# Side-chain substitutions in a minibinder against a Corynebacterium DUF2267 protein

The target is a DUF2267 domain-containing protein from Corynebacterium.

Target sequence: MASFKEQLTGAHKDAVVADLVSLTERTVDAQSGISGKLVQGAYKAGKKVDSGLPEKAMRGLLPELASDLEPFWDEYAGGDRSGSFGEFLDARKEQVSSILLETADRQAGKVNNPTINKVYSPIRGKVAKIVEKTVPEIGDTLAKHVEG

Starting minibinder: SEEEKEEKVEKFLKELIKLLKELKKAVKKGDMEKAIKVIAKIMKAVLKMIKILDDDDDDDDDDSVYKFLLIAYIFTYALLIDLGEKKKKKKKQ

Co-folded model of the target and the binder:
Amino acid sequence: MASFKEQLTGAHKDAVVADLVSLTERTVDAQSGISGKLVQGAYKAGKKVDSGLPEKAMRGLLPELASDLEPFWDEYAGGDRSGSFGEFLDARKEQVSSILLETADRQAGKVNNPTINKVYSPIRGKVAKIVEKTVPEIGDTLAKHVEG
Amino acid sequence: SEEEKEEKVEKFLKELIKLLKELKKAVKKGDMEKAIKVIAKIMKAVLKMIKILDDDDDDDDDDSVYKFLLIAYIFTYALLIDLGEKKKKKKKQ
């Protein structure tokens, strides 16, 4: 049987990426108020640079995301599957967020620029918290495409 | 005030569009040094905007601010991967 990562990055990859972009867009569209205008405006501004930028980001992130979550999927799928995969991850969300952020740190380090790294450091903590809150939806989005 | 925050957001978004256009041009030309400088300007501006929205006597988590950070991170990540590859290929003459 193909692994969690193999299923997500194989024949289903385009559908998985589309679902992750859709999740992002629903999240952006649900924002309101002044902060919502900032989020929505920033998303629109990024797409103005490259209309495929959200898809590129999700496609680039997916292999690492799948790798990081595979041990959690294996534990979930090998157990009684009580609740959804998203609920399973939510119970472990600090651990999941830490692992995902370690991967993000490695990607940021590839540019090796002191100025960019200095700006990244204050943002990292905020990103970690958003990842913790987003983990259930990410898990359930991915689980739709995985058998076993 | 809320009205003052809205004006600051509007001003920031106009500047962001300008900076992203500069970034697009720099990436297209393969000008890594310029691209990195523009990214640093963008990230500094984002950080200032986060401080304005997060420090305004509101100690509760603002989901919108965190989601703005996630979107900024995603777009920066995509561009940094492209820049990282060009930086490695720039073997200098």

All structures and binding effects described here are computed, and none has been measured.

## Trial 1: Leu13Lys

With Leu13Lys in place, predicted binding falls. Leu13, in the binder's first helix, rests against target Gly41, where the absence of a side chain leaves room for a nonpolar group to approach the helix backbone. The lysine variant has no reliably modelled pose, so its contacts are unknown. Burying a charge against this surface is probably costly, and the starting design remains the template.

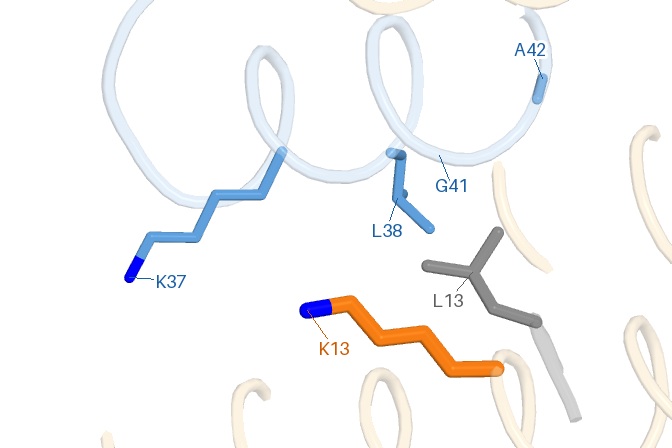
Leu13Lys beside target Lys37, Leu38, Gly41 and Ala42, with the old side chain in gray, the new one in orange and target residues in blue. Dashes in these pictures mark polar contacts in a single prediction; the text counts only contacts that most of the models share.

## Trial 2: Phe12Gln

The Phe12Gln variant is predicted to underperform the template in binding. The ring of binder Phe12 lies against target Leu38, as do binder Val9, Met49 and Phe68. With glutamine, the complex cannot be modelled with confidence. A polar amide is likely a poor replacement for an aromatic ring in this hydrophobic cluster, and Phe12 stays.

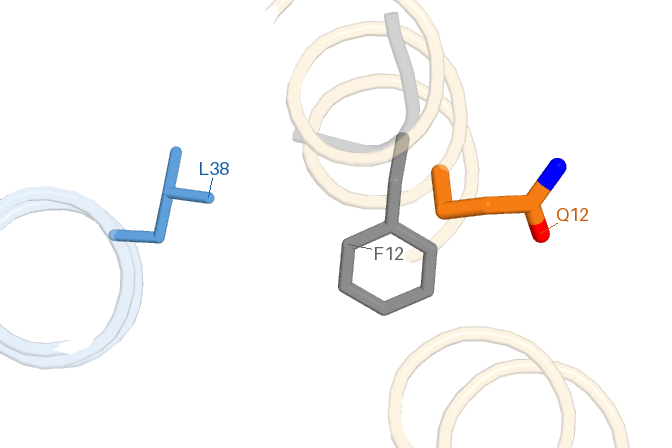
Phe12Gln and target Leu38.

## Trial 3: Ile36Val

The modelled interaction of the Ile36Val variant keeps about the strength of the template's. Ile36, in the binder's second helix, touches target Asn113 in a loop. Valine preserves that contact and also meets target Val111. The site seems to accept either branched hydrophobic residue, and the template keeps isoleucine.

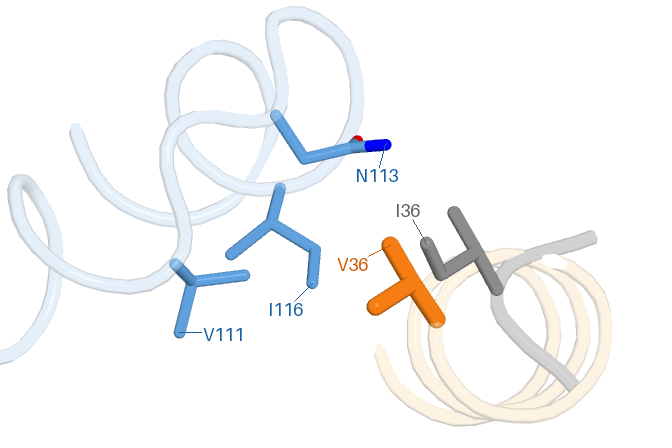
Ile36Val with target Val111, Asn113 and Ile116.

## Trial 4: Tyr66Leu + Lys67Thr + Phe75Met

Tyr66Leu + Lys67Thr + Phe75Met, when placed in the template, shifts predicted binding favorably. All three lie in the binder's third helix. Leu66 keeps the tyrosine's contacts with target Lys126 and Ile130. Thr67 trades the lysine's partners, target Thr27 and Ile130, for Gln31 and Val39. Met75 stays against target Tyr43, Leu53 and Pro54 but no longer reaches Gly46.

Elsewhere, binder Lys21 gains contact with target Val49, binder Ile50 with target Lys126, and binder Ser64 with target Gln31. Less bulky side chains may let the helix settle more comfortably, though no single substitution can be credited. All three enter the template.

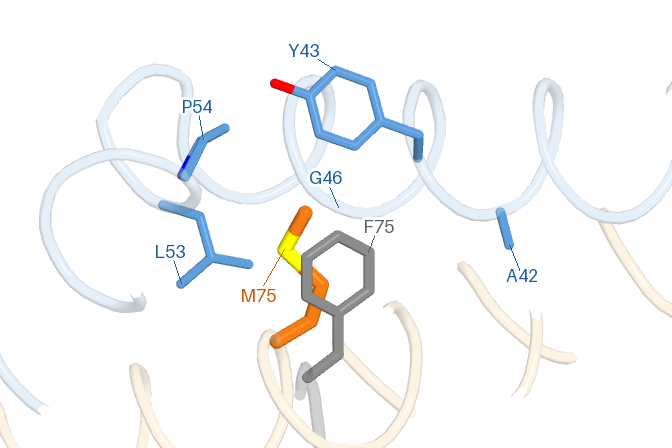
Phe75Met with target Ala42, Tyr43, Gly46, Leu53 and Pro54.

## Trial 5: Lys24Glu + Tyr77His

With Lys24Glu + Tyr77His in place, computed binding drops. Binder Lys24, in the first helix, lies against target Val49 and hydrogen-bonds to its backbone. Glutamate keeps the contact, loses the hydrogen bond and brings a negative charge close to target Asp50. In the third helix, Tyr77 lies against target Leu61 and Gln107, whereas the smaller histidine only grazes Gln107.

Binder Ile74, Met75 and Ala78 also lose their contacts with target Ala57, Tyr43 and Lys56, respectively. Either charge repulsion or looser packing could explain the decline, and neither substitution is kept.

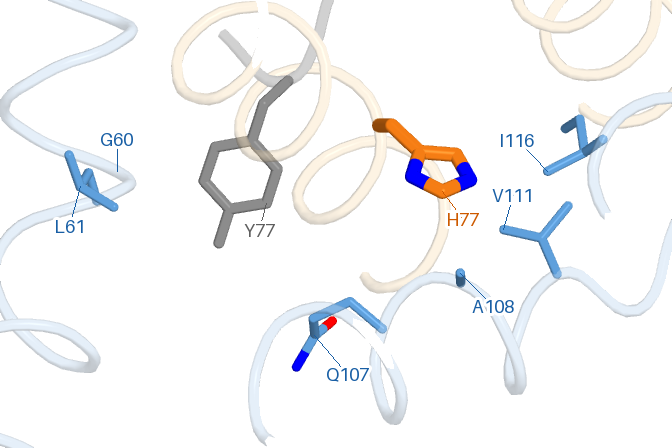
Tyr77His with target Gly60, Leu61, Gln107, Ala108, Val111 and Ile116.

## Trial 6: Leu13Tyr + Ile74Val

The predicted binding of the Leu13Tyr + Ile74Val variant falls far short of the template's. Binder Leu13 sits over target Gly41 and Ala42, and binder Ile74 meets target Ala57, Met58 and Leu61. The variant yields no dependable pose. Tyrosine may be too large for the close approach at position 13, which would fit the failure of the long, charged lysine there. Valine may also underfill the site at 74, and the two effects cannot be separated. The template is unchanged.

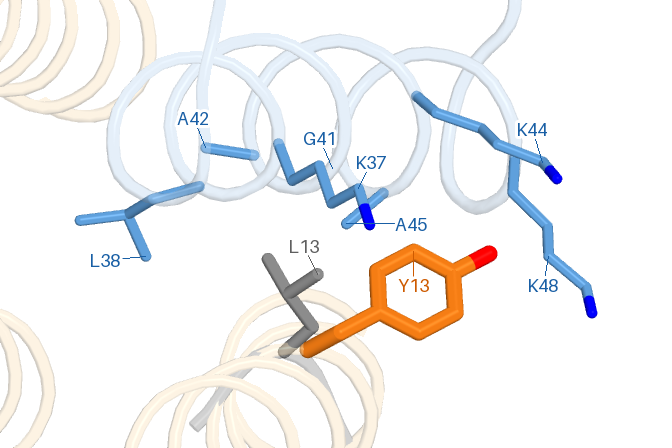
Leu13Tyr along the target helix bearing Lys37, Leu38, Gly41, Ala42, Lys44, Ala45 and Lys48.

## Trial 7: Lys5Leu + Lys24Ile + Ile81Phe

The modelled interaction of the Lys5Leu + Lys24Ile + Ile81Phe variant loses strength against the template. Binder Leu5 touches target Ile34 just as the lysine does. Ile24 stays against target Val49 but has no side-chain donor for the backbone hydrogen bond. Binder Ile81 rests on target Gly60, while Phe81 finds no consistent partner. The contact between binder Lys21 and target Val49 also disappears.

Both variants that replace Lys24 lose its hydrogen bond and fare worse. That suggests the bond matters, although each carries other substitutions. None of these three is retained.

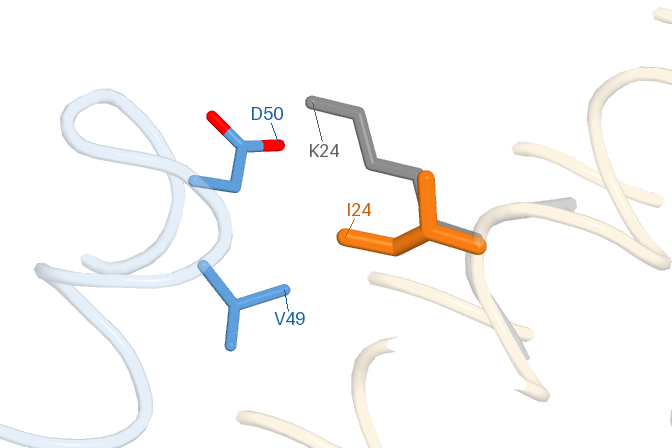
Lys24Ile beside target Val49 and Asp50.

## Trial 8: Phe12Val

Phe12Val, when placed in the template, shifts predicted binding sharply for the worse. Binder Phe12 normally covers target Leu38, and with valine the binder's placement becomes uncertain. Since both polar glutamine and small, nonpolar valine do poorly, the position appears to need bulk as well as hydrophobicity. The ring may also support the binder's own fold. Phe12 is kept.

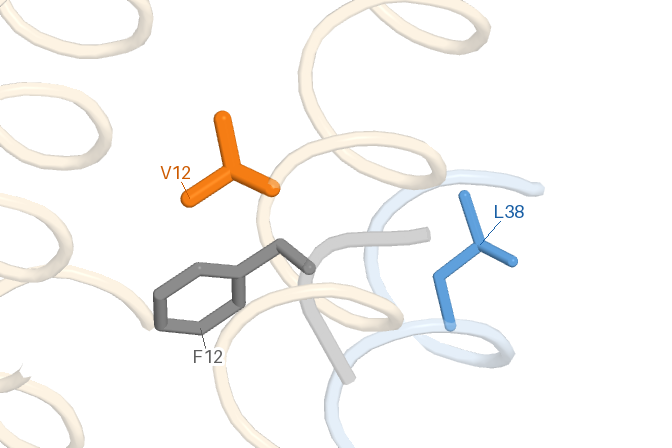
Phe12Val and target Leu38.

## Trial 9: Val65Thr + Met75Asp

With Val65Thr + Met75Asp in place, predicted binding rises greatly. At the start of the binder's third helix, Val65 only brushes target Ser35, whereas Thr65 sits against target Val39. Asp75 gives up the methionine's contacts with target Tyr43, Leu53 and Pro54 and has just a glancing one with Gln107. Binder Asp60, in a loop, gains a salt bridge to target Lys126, and binder Ile81 leaves target Gly60.

These contacts do not readily explain so large a gain. The changed partners suggest that the third helix is seated differently, but either substitution could be responsible. Both are carried forward.

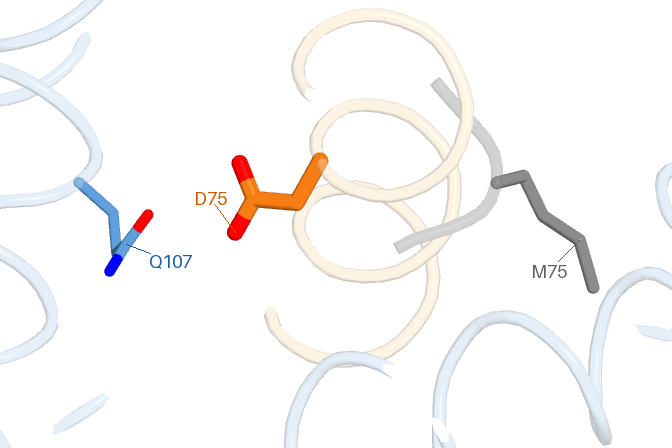
Met75Asp and target Gln107, with the old binder overlaid on the new pose.

## Trial 10: Val9Ile

The Val9Ile variant's predicted binding roughly parallels the template's. Val9, in the binder's first helix, touches target Leu38, and the longer isoleucine reaches Ile34 as well. Binder Glu2, however, loses its own contact with target Ile34, and the salt bridge to target Lys126 passes from binder Asp60 to Asp54. These exchanges seem to bring no net benefit, so valine stays.

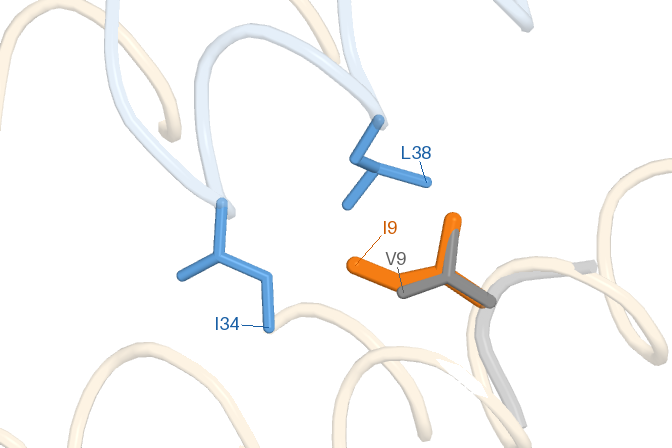
Val9Ile with target Ile34 and Leu38.

## Trial 11: Tyr77Leu

The computed interaction of the Tyr77Leu variant is weaker than the template's. In the current template, binder Tyr77 hydrogen-bonds to target Asp50 and lies against Leu53. Leucine has neither hydroxyl nor ring, and it contacts target Leu61 instead. Binder Leu53 picks up target Ser35, binder Ile81 returns to target Gly60, and binder Asp54 replaces Asp60 opposite target Lys126.

Together with the earlier histidine variant, this suggests that the site benefits from tyrosine's long ring and terminal hydroxyl. Tyr77 is retained.

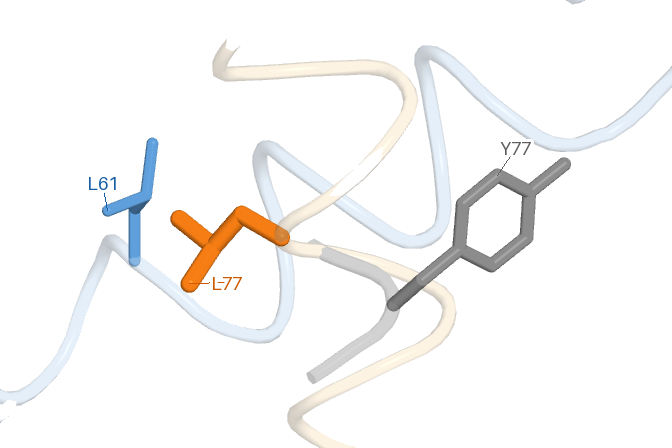
Tyr77Leu and target Leu61, with the old binder overlaid on the new pose.

## Trial 12: Ala78Gly

Ala78Gly, when placed in the template, improves predicted binding. Ala78, in the binder's third helix, has no lasting contact with the target, while Gly78 lightly touches target Leu53, Lys56 and Ala57. Binder Ile36 gains target Ile116, and the salt bridge from binder Asp60 to target Lys126 is lost. Glycine usually costs helix stability, but removing the methyl group may allow a closer approach here. Gly78 joins the template.

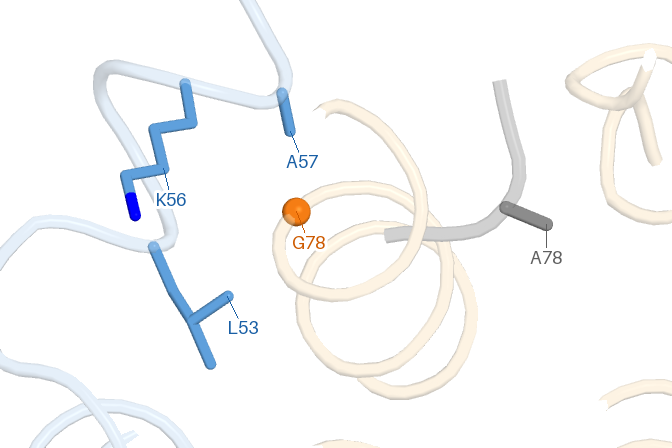
Ala78Gly with target Leu53, Lys56 and Ala57, the old binder overlaid on the new pose.

## Trial 13: Val9Ile

With Val9Ile in place on the updated template, predicted binding stays about level. Isoleucine again keeps valine's contact with target Leu38 and adds Ile34. The same result in two backgrounds suggests that the extra methylene is tolerated but contributes little. The template keeps Val9.

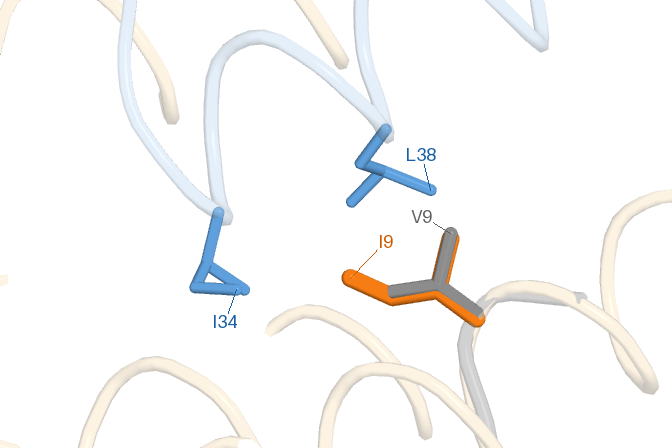
Val9Ile beside target Ile34 and Leu38.

## Trial 14: Ile17Leu + Gly78Tyr

The Ile17Leu + Gly78Tyr variant is expected to bind less well than the template. Binder Leu17 keeps the isoleucine's contact with target Ala45 and adds Lys48. Tyr78 leaves the glycine's neighbors, target Leu53, Lys56 and Ala57, to lie against Lys110 and Val111 and hydrogen-bond to the Lys110 backbone.

The binder moves on the target: its Met43 gains target Ile116, its Thr65 gains target Val39, and its Lys21 loses target Val49. The large ring may force a less favorable seating despite the new contacts, consistent with glycine outdoing alanine, but Leu17 could also contribute. Neither substitution is kept.

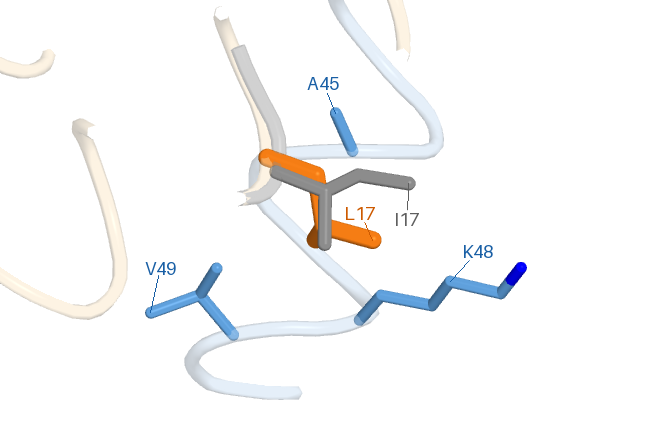
Ile17Leu with target Ala45, Lys48 and Val49.

## Trial 15: Tyr73Met

The modelled interaction of the Tyr73Met variant gains strength over the template. Tyr73, in the binder's third helix, lies against target Leu61, whereas methionine meets Val127 on another target helix. The pose adjusts, bringing binder Leu69 onto target Ile123 and binder Leu70 onto target Ile130. A flexible, nonpolar side chain plausibly lets this stretch fit the target's aliphatic surface better. Met73 enters the template.

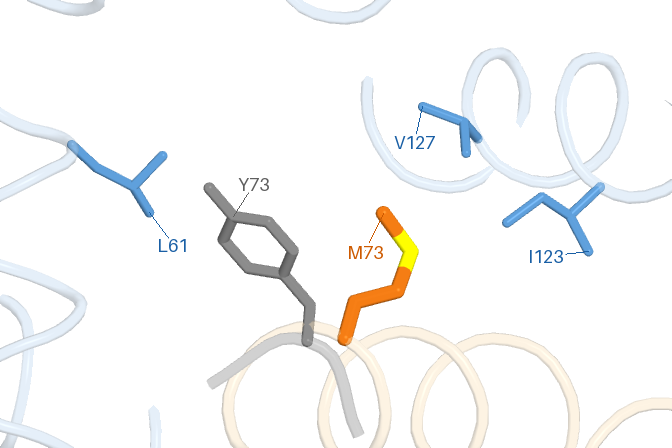
Tyr73Met with target Leu61, Ile123 and Val127.

## The resulting design

The best design overall carries Val65Thr + Tyr66Leu + Lys67Thr + Tyr73Met + Phe75Asp + Ala78Gly, all in the third helix. It is predicted to bind far better than the starting design, with a confidently modelled interface.

Final sequence: SEEEKEEKVEKFLKELIKLLKELKKAVKKGDMEKAIKVIAKIMKAVLKMIKILDDDDDDDDDDSTLTFLLIAMIDTYGLLIDLGEKKKKKKKQ

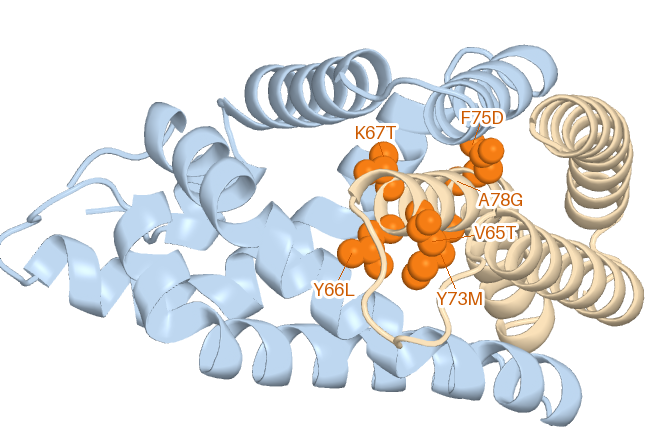
The final complex, with the target in pale blue, the binder in pale orange and side chains that differ from the start as orange spheres.

## What the predictions favor against this target

The predictions favor hydrophobic coverage of the target helix from Ile34 to Val49. The binder's first helix supplies a large aromatic residue at 12 against target Leu38 and a leucine at 13 over target Gly41 and Ala42. Valine and isoleucine serve about equally at binder position 9, as they do at 36 in the second helix. Binder Lys24 appears worth keeping for its hydrogen bond to the target Val49 backbone.

On the third helix, the favored design places aliphatic side chains at 66, 69, 70 and 73 against the target surface formed by Ile123, Lys126, Val127 and Ile130. Tyrosine is preferred at binder position 77, where it finally lies against target Ala57, Gly60 and Leu61 and hydrogen-bonds to the Gly60 backbone, and glycine is preferred at 78. Thr65 and Asp75 are supported only as a pair, and Leu66 and Thr67 only as part of a group. Around this core, binder Asp61, Asp63 and Asp82 form salt bridges with target lysines, though none is tested directly.

The models argue against small or polar residues at binder position 12, lysine at 13 and leucine at 77. On the weaker evidence of combined substitutions, they also discourage an acidic residue at 24 near target Asp50 and bulky rings at 13 or 78. Added contacts alone are a poor guide here, and the predicted gains all come with smaller side chains in the third helix.